# A nanobody against the loop and sheet of a DUF3168 protein

A leucine sits in a loop of the DUF3168 domain-containing protein from Xaviernesmea, directly after an aspartate and an arginine. This loop, a nearby helix and several strands form the site for a nanobody. All structures and binding effects here come from evaluating computer models of the interface, not from measurement.

Target sequence: MSAAGPLQAALVAYLSADAPLTALIGAHGICDRLVPATTPRPYLRILDIDSRDISGDLMPLWEHGLRLLVVGPEGGHRVVETVAARLRLLLDNAALTLNGHHLASLACQSCRIRRDETLKGHVAELTLRAVTEPA

Starting nanobody: QVKLEESGGGLVQAGGSLRLSCAASGRTSSIGDMGWFRQTPGKERELVAAINVNSGYTHYADSVKGRFTISRDNAKSTVYLQMNSLKPEDTAVYYCAADDSDTYAQYWGPGTQVTVSS

Numbering is sequential along each chain, without an antibody scheme. Every replacement is in the nanobody, and each variant is compared with the incumbent, the best design so far.

## The loop and neighboring strands

The first variant, D33Y + Q106M, brings a large increase in predicted affinity. In CDR1, D33 lies against target R33 and L34 and forms a salt bridge with R45. Tyrosine gives up the bridge but also reaches target D32 and hydrogen-bonds to Q8 and the I46 backbone. In CDR3, M106 trades glutamine's hydrogen bond to the target V35 backbone for nonpolar contact with L34. Nanobody N52 and H59 gain hydrogen bonds to target Q8 and D32, respectively. Either replacement could contribute, and both pass into the new incumbent.

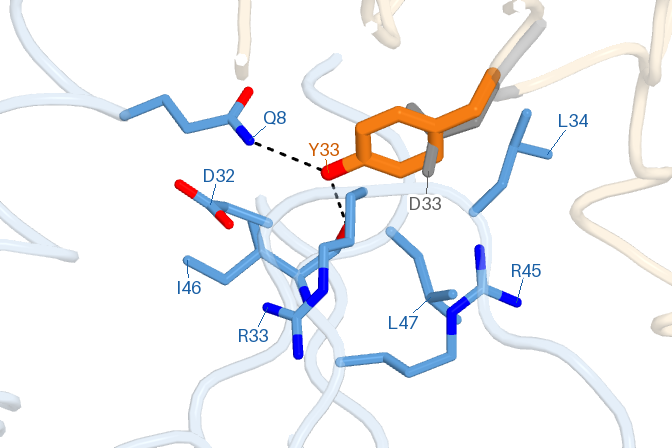
D33Y among target Q8, D32, R33, L34, R45 and I46, with the old side chain gray, the new one orange and target residues blue. In every panel, a dashed line is a polar contact in that particular model; the discussion ignores those that don't recur across predictions.

With G35D + Y104W, predicted affinity decreases sharply, and no reliable complex emerges. Nanobody G35 only grazes target L34, while Y104 in CDR3 rests against target L69, D116 and L119 and hydrogen-bonds to R114. A charge beside leucine or a larger ring lacking the hydroxyl could be responsible.

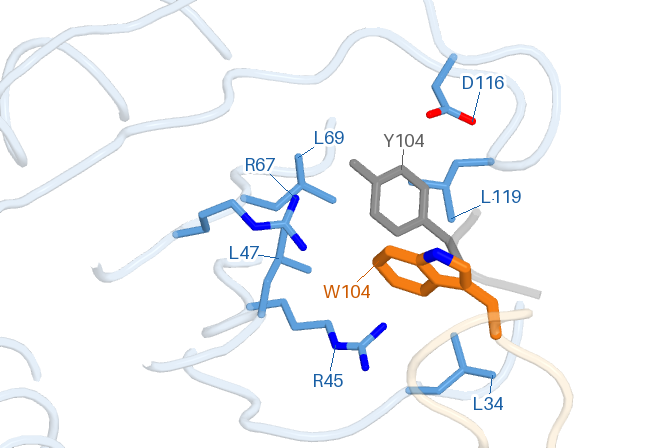
Y104W near target L69, D116 and L119.

## Between the helix and the loop

Y57L, in CDR2, comes out behind in the prediction. Leucine keeps tyrosine's contact with target Q8 and A9 but loses its contact and hydrogen bond with D32. Nanobody H59 also lets go of D32, and N52 loses its hydrogen bond to the target L47 backbone, so the cost may lie in disturbing these neighbors.

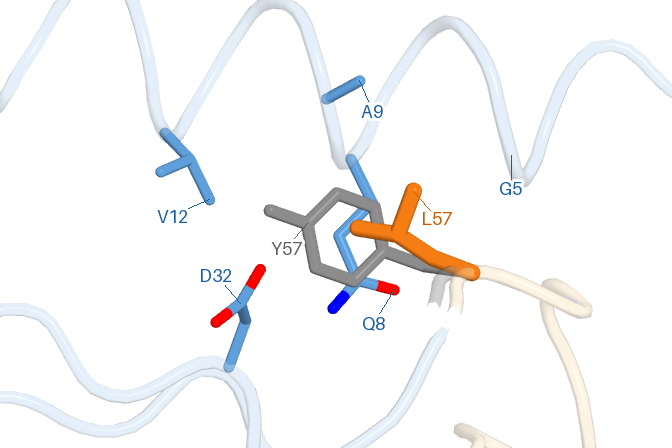
Y57L beside target Q8, A9 and D32.

Y33D + M106E falls far behind in the prediction. Aspartate restores the salt bridge with target R45 but gives up the ring's contacts with Q8, D32 and I46. Glutamate leaves target L34 and merely brushes V35. The recovered bridge apparently cannot offset the combined losses.

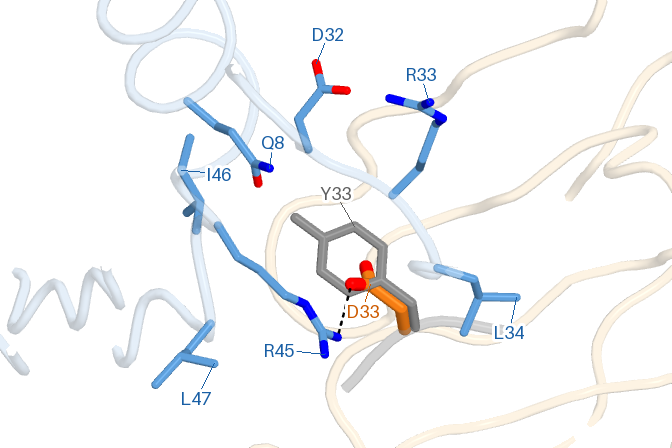
Y33D near target D32, R33, L34 and R45.

Predicted affinity decreases steeply for Y33I + S55T, whose placement is uncertain. Isoleucine lacks tyrosine's reach and hydroxyl. Threonine adds a methyl group where S55 of CDR2 fits against target A4 and I49, hydrogen-bonding to Q8 and, backbone to backbone, to G5. Either change might spoil the fit.

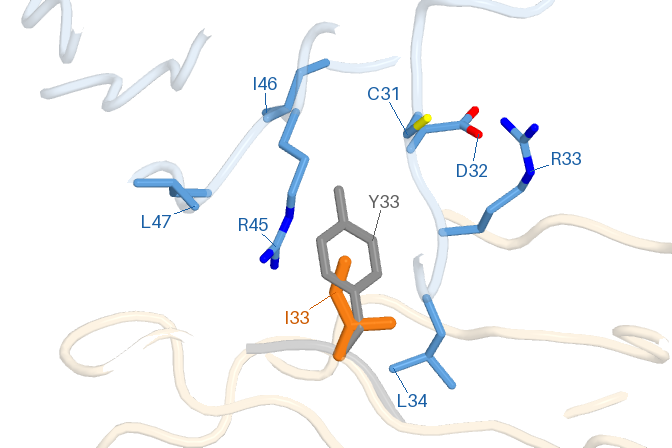
Y33I beside target D32, R33, L34 and I46.

Y33Q alone causes a large decrease in predicted affinity. Glutamine still touches target R33 and L34 and hydrogen-bonds to the backbones of I46 and now L34. It misses target D32 and Q8, however, and nanobody N52 loses its bond to Q8. Backbone hydrogen bonds seem a poor substitute for the ring's broad surface.

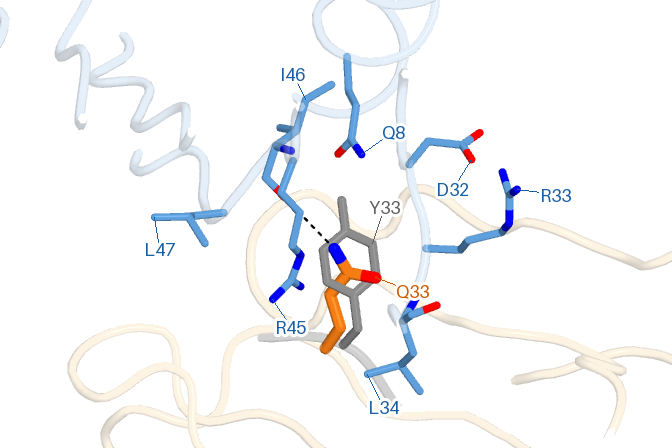
Y33Q among target Q8, D32, L34 and I46.

Y33R + G35D comes out far behind in the prediction, without a dependable pose. It would put a positive charge near target R33 and R45 and an acid beside L34, both plausible liabilities.

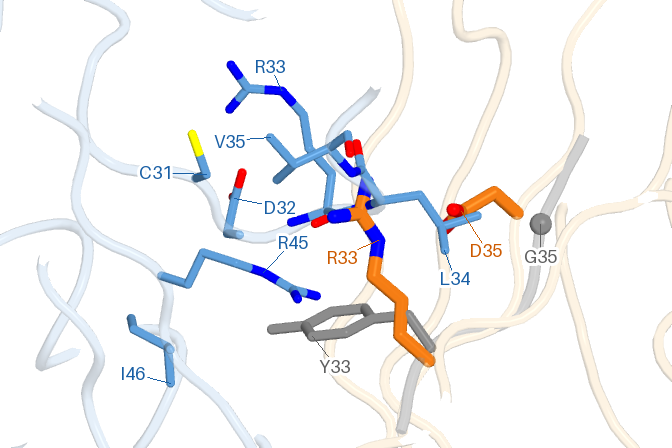
Y33R + G35D laid onto the earlier design's pose, near target R33, L34 and R45.

## The charged rim and the helix

S101N leaves predicted affinity about the same, so serine stays. Both CDR3 residues hydrogen-bond to target R67 through their backbone, which may explain the tolerance. Asparagine's added contact with target L47 brings no evident benefit.

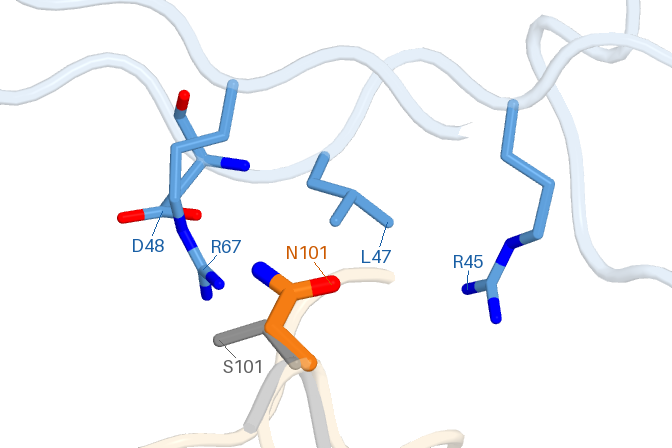
S101N beside target L47, D48 and R67.

For S55D + A98F, predicted affinity decreases greatly and the model cannot settle on a complex. Aspartate would bring charge into serine's close fit against the target helix. Phenylalanine would add bulk where nanobody A98 scarcely reaches target L34, perhaps in a space too small for it.

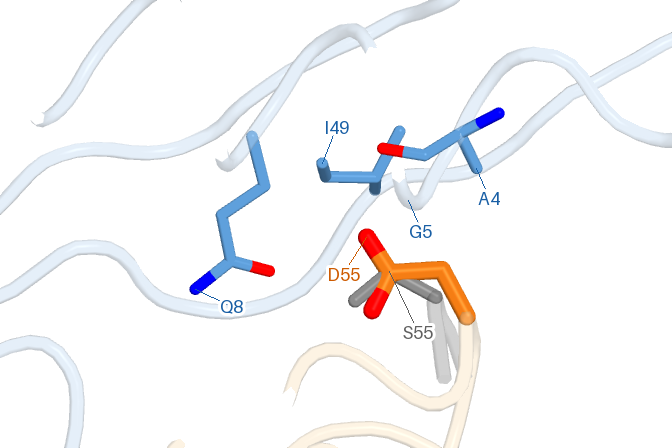
S55D laid onto the earlier design's pose, beside target A4, G5, Q8 and I49.

H59R + D99S also ends far behind in the prediction, with no trustworthy pose. In the incumbent, H59 hydrogen-bonds to target D32 and lies against R33, where another arginine could be repelled. D99 in CDR3 touches target L34 and forms a salt bridge with R45 that serine cannot make. Their separate costs remain unknown.

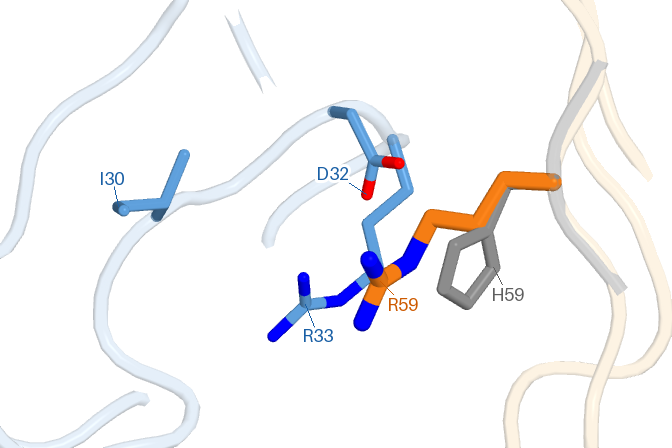
H59R laid onto the earlier design's pose, near target D32 and R33.

A large decrease in predicted affinity follows Y57S + Y104R, again with an unresolved placement. Serine removes the ring beside target Q8 and A9. Arginine replaces the ring against target L69 and L119 with a charge near R114. The pair cannot show whether a small residue at nanobody position 57 is harmful by itself.

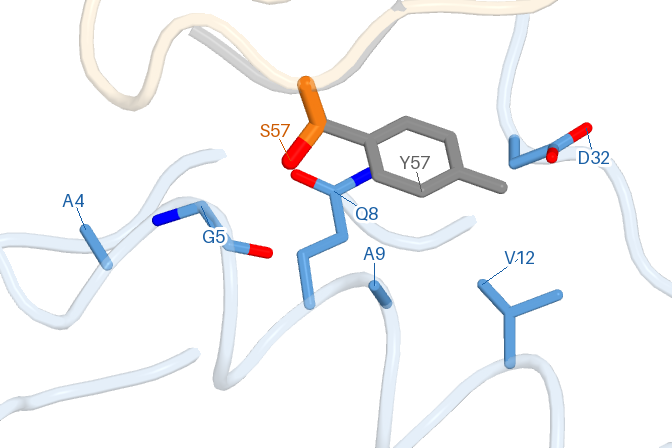
Y57S laid onto the earlier design's pose, near target Q8, A9 and D32.

## The CDR1 and CDR2 surface

Y33E lands far behind in the prediction. Glutamate touches target R33 and L34 and hydrogen-bonds to their backbones, but loses Q8, D32 and I46 without forming a salt bridge to R45. As with glutamine, nanobody N52 releases target Q8. A flexible polar chain appears to fill this space poorly.

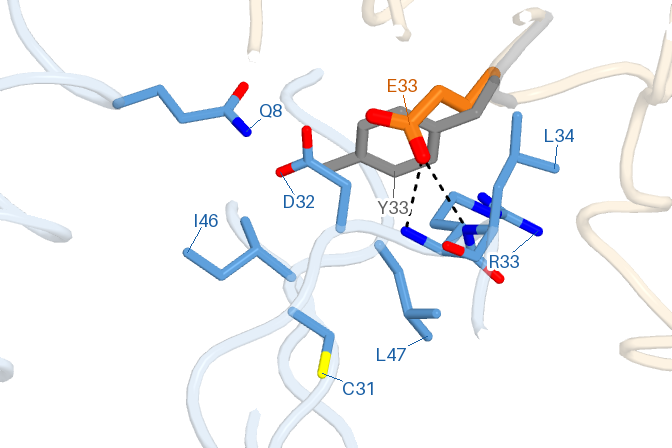
Y33E among target D32, R33, L34 and I46.

Y57G increases predicted affinity and becomes the incumbent. Glycine only skims target G5 and Q8, giving up the contacts with A9 and D32. Nanobody Y33 also loses its hydrogen bond to Q8, so the contacts do not explain the gain. Glycine may relieve crowding or backbone strain. Unlike leucine, it preserves nanobody H59's hold on target D32 and N52's bond to the target L47 backbone.

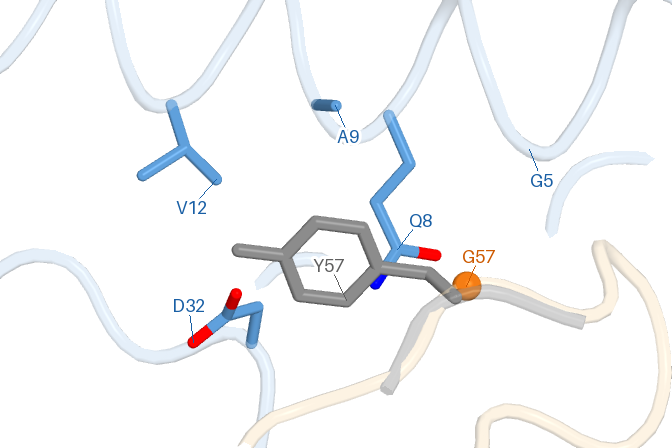
Y57G beside target G5, Q8, A9 and D32.

Under Y33V + N54Y, predicted affinity decreases sharply and the pose becomes unreliable. Valine is probably too short to span target D32, R33, L34 and I46 as tyrosine does. The other replacement puts a bulky ring where N54 of CDR2 meets target D48, so the cause is ambiguous.

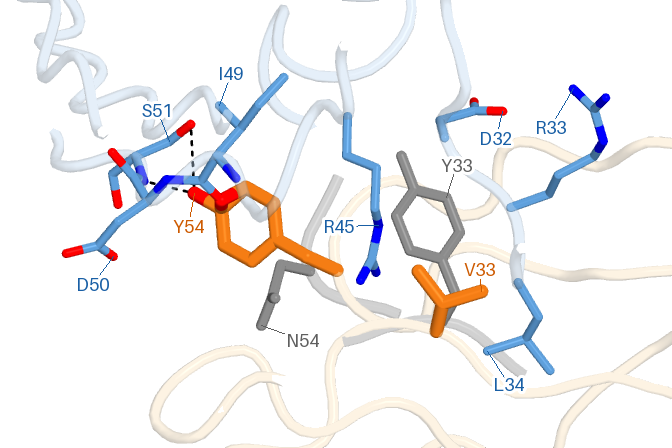
Y33V + N54Y near target D32, R33, L34 and I49.

N54T + S101K comes out ahead in the prediction. Threonine keeps asparagine's contact with target D48 and adds a hydrogen bond to the I49 backbone. Lysine retains the backbone bond to target R67 and reaches D48, where its positive charge may help, although no salt bridge appears. Nanobody Y33 now touches target R45 too. Neither replacement is tested alone, and both join the incumbent.

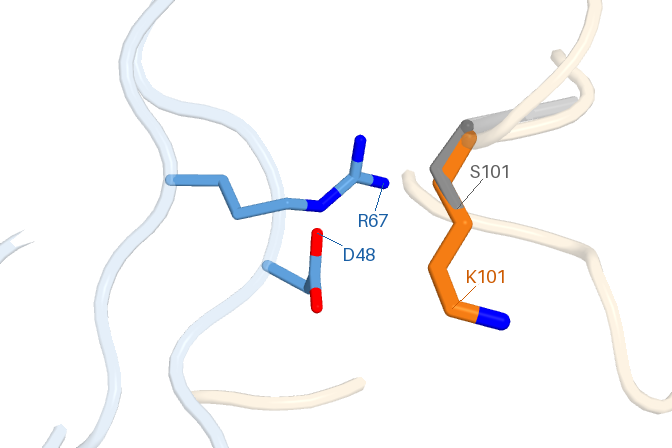
S101K beside target D48 and R67.

## Around the loop leucine

Y33P produces a large decrease in predicted affinity and no credible complex. Proline removes the aromatic surface against target D32, R33, L34, R45 and I46, along with the hydroxyl, and may also distort CDR1.

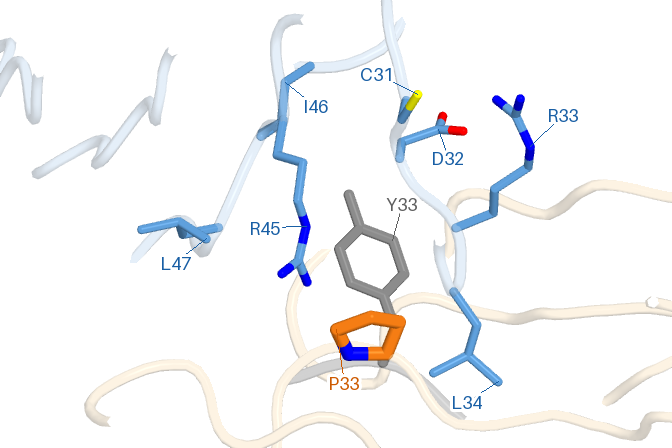
Y33P among target D32, R33, L34, R45 and I46.

Y33F + A105L finishes far behind in the prediction, its binding mode uncertain. Phenylalanine keeps the ring but has no hydroxyl to offer the target I46 backbone. Leucine enlarges a CDR3 residue that only just reaches target T118. The hydroxyl may matter, but this pair cannot establish that.

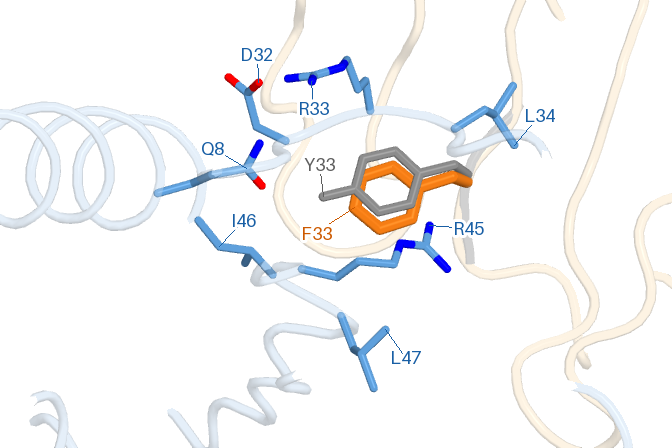
Y33F laid onto the earlier design's pose, near target R33, L34 and I46.

With Y33R + A97F, predicted affinity again decreases greatly, and no convincing pose forms. Arginine would swap the ring for a like charge beside target R33 and R45. Phenylalanine could crowd the space where nanobody A97 lightly touches target L34.

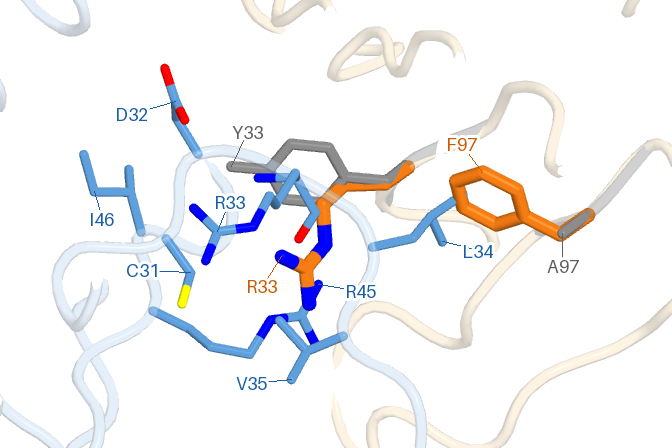
Y33R + A97F laid onto the earlier design's pose, near target R33, L34 and R45.

## The assembled interface

The best design carries D33Y + N54T + Y57G + S101K + Q106M. It comes out far ahead of the start in the prediction, with a confidently modelled interface.

Final nanobody: QVKLEESGGGLVQAGGSLRLSCAASGRTSSIGYMGWFRQTPGKERELVAAINVTSGGTHYADSVKGRFTISRDNAKSTVYLQMNSLKPEDTAVYYCAADDKDTYAMYWGPGTQVTVSS

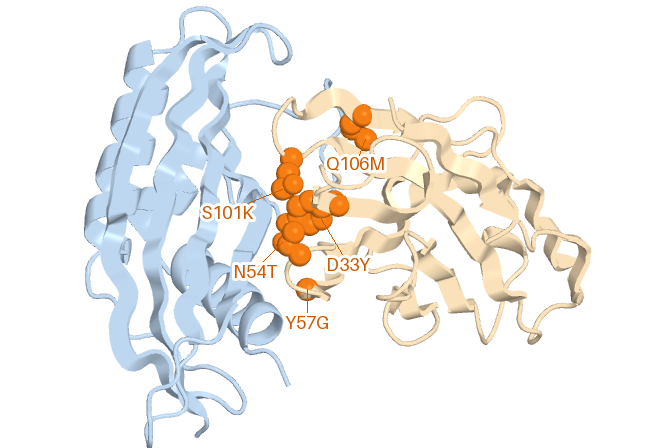
The whole final complex, with the target pale blue, the nanobody pale orange and side chains that differ from the start as orange spheres.

The predictions favor covering the target's D32–L34 loop, above all with tyrosine at nanobody position 33, whose ring spans the loop while it hydrogen-bonds to the target I46 backbone. Nonpolar F37 and M106 of the nanobody adjoin target L34, and H59 engages D32.

Along the target's helix and strand edge, the favored nanobody offers small polar N52, T54 and S55, with glycine at 57. Across the sheet, its D99 and D102 pair with target R45 and R67, K101 lies by D48, and aromatic Y104 covers L69 and L119. Most of these preferences rest on retained contacts or paired replacements.

The predictions argue most directly against glutamine, glutamate or proline at nanobody position 33 and leucine at 57. More tentatively, they favor keeping nanobody positions 35, 55, 97, 98 and 105 small and uncharged, and keeping new acids away from target L34.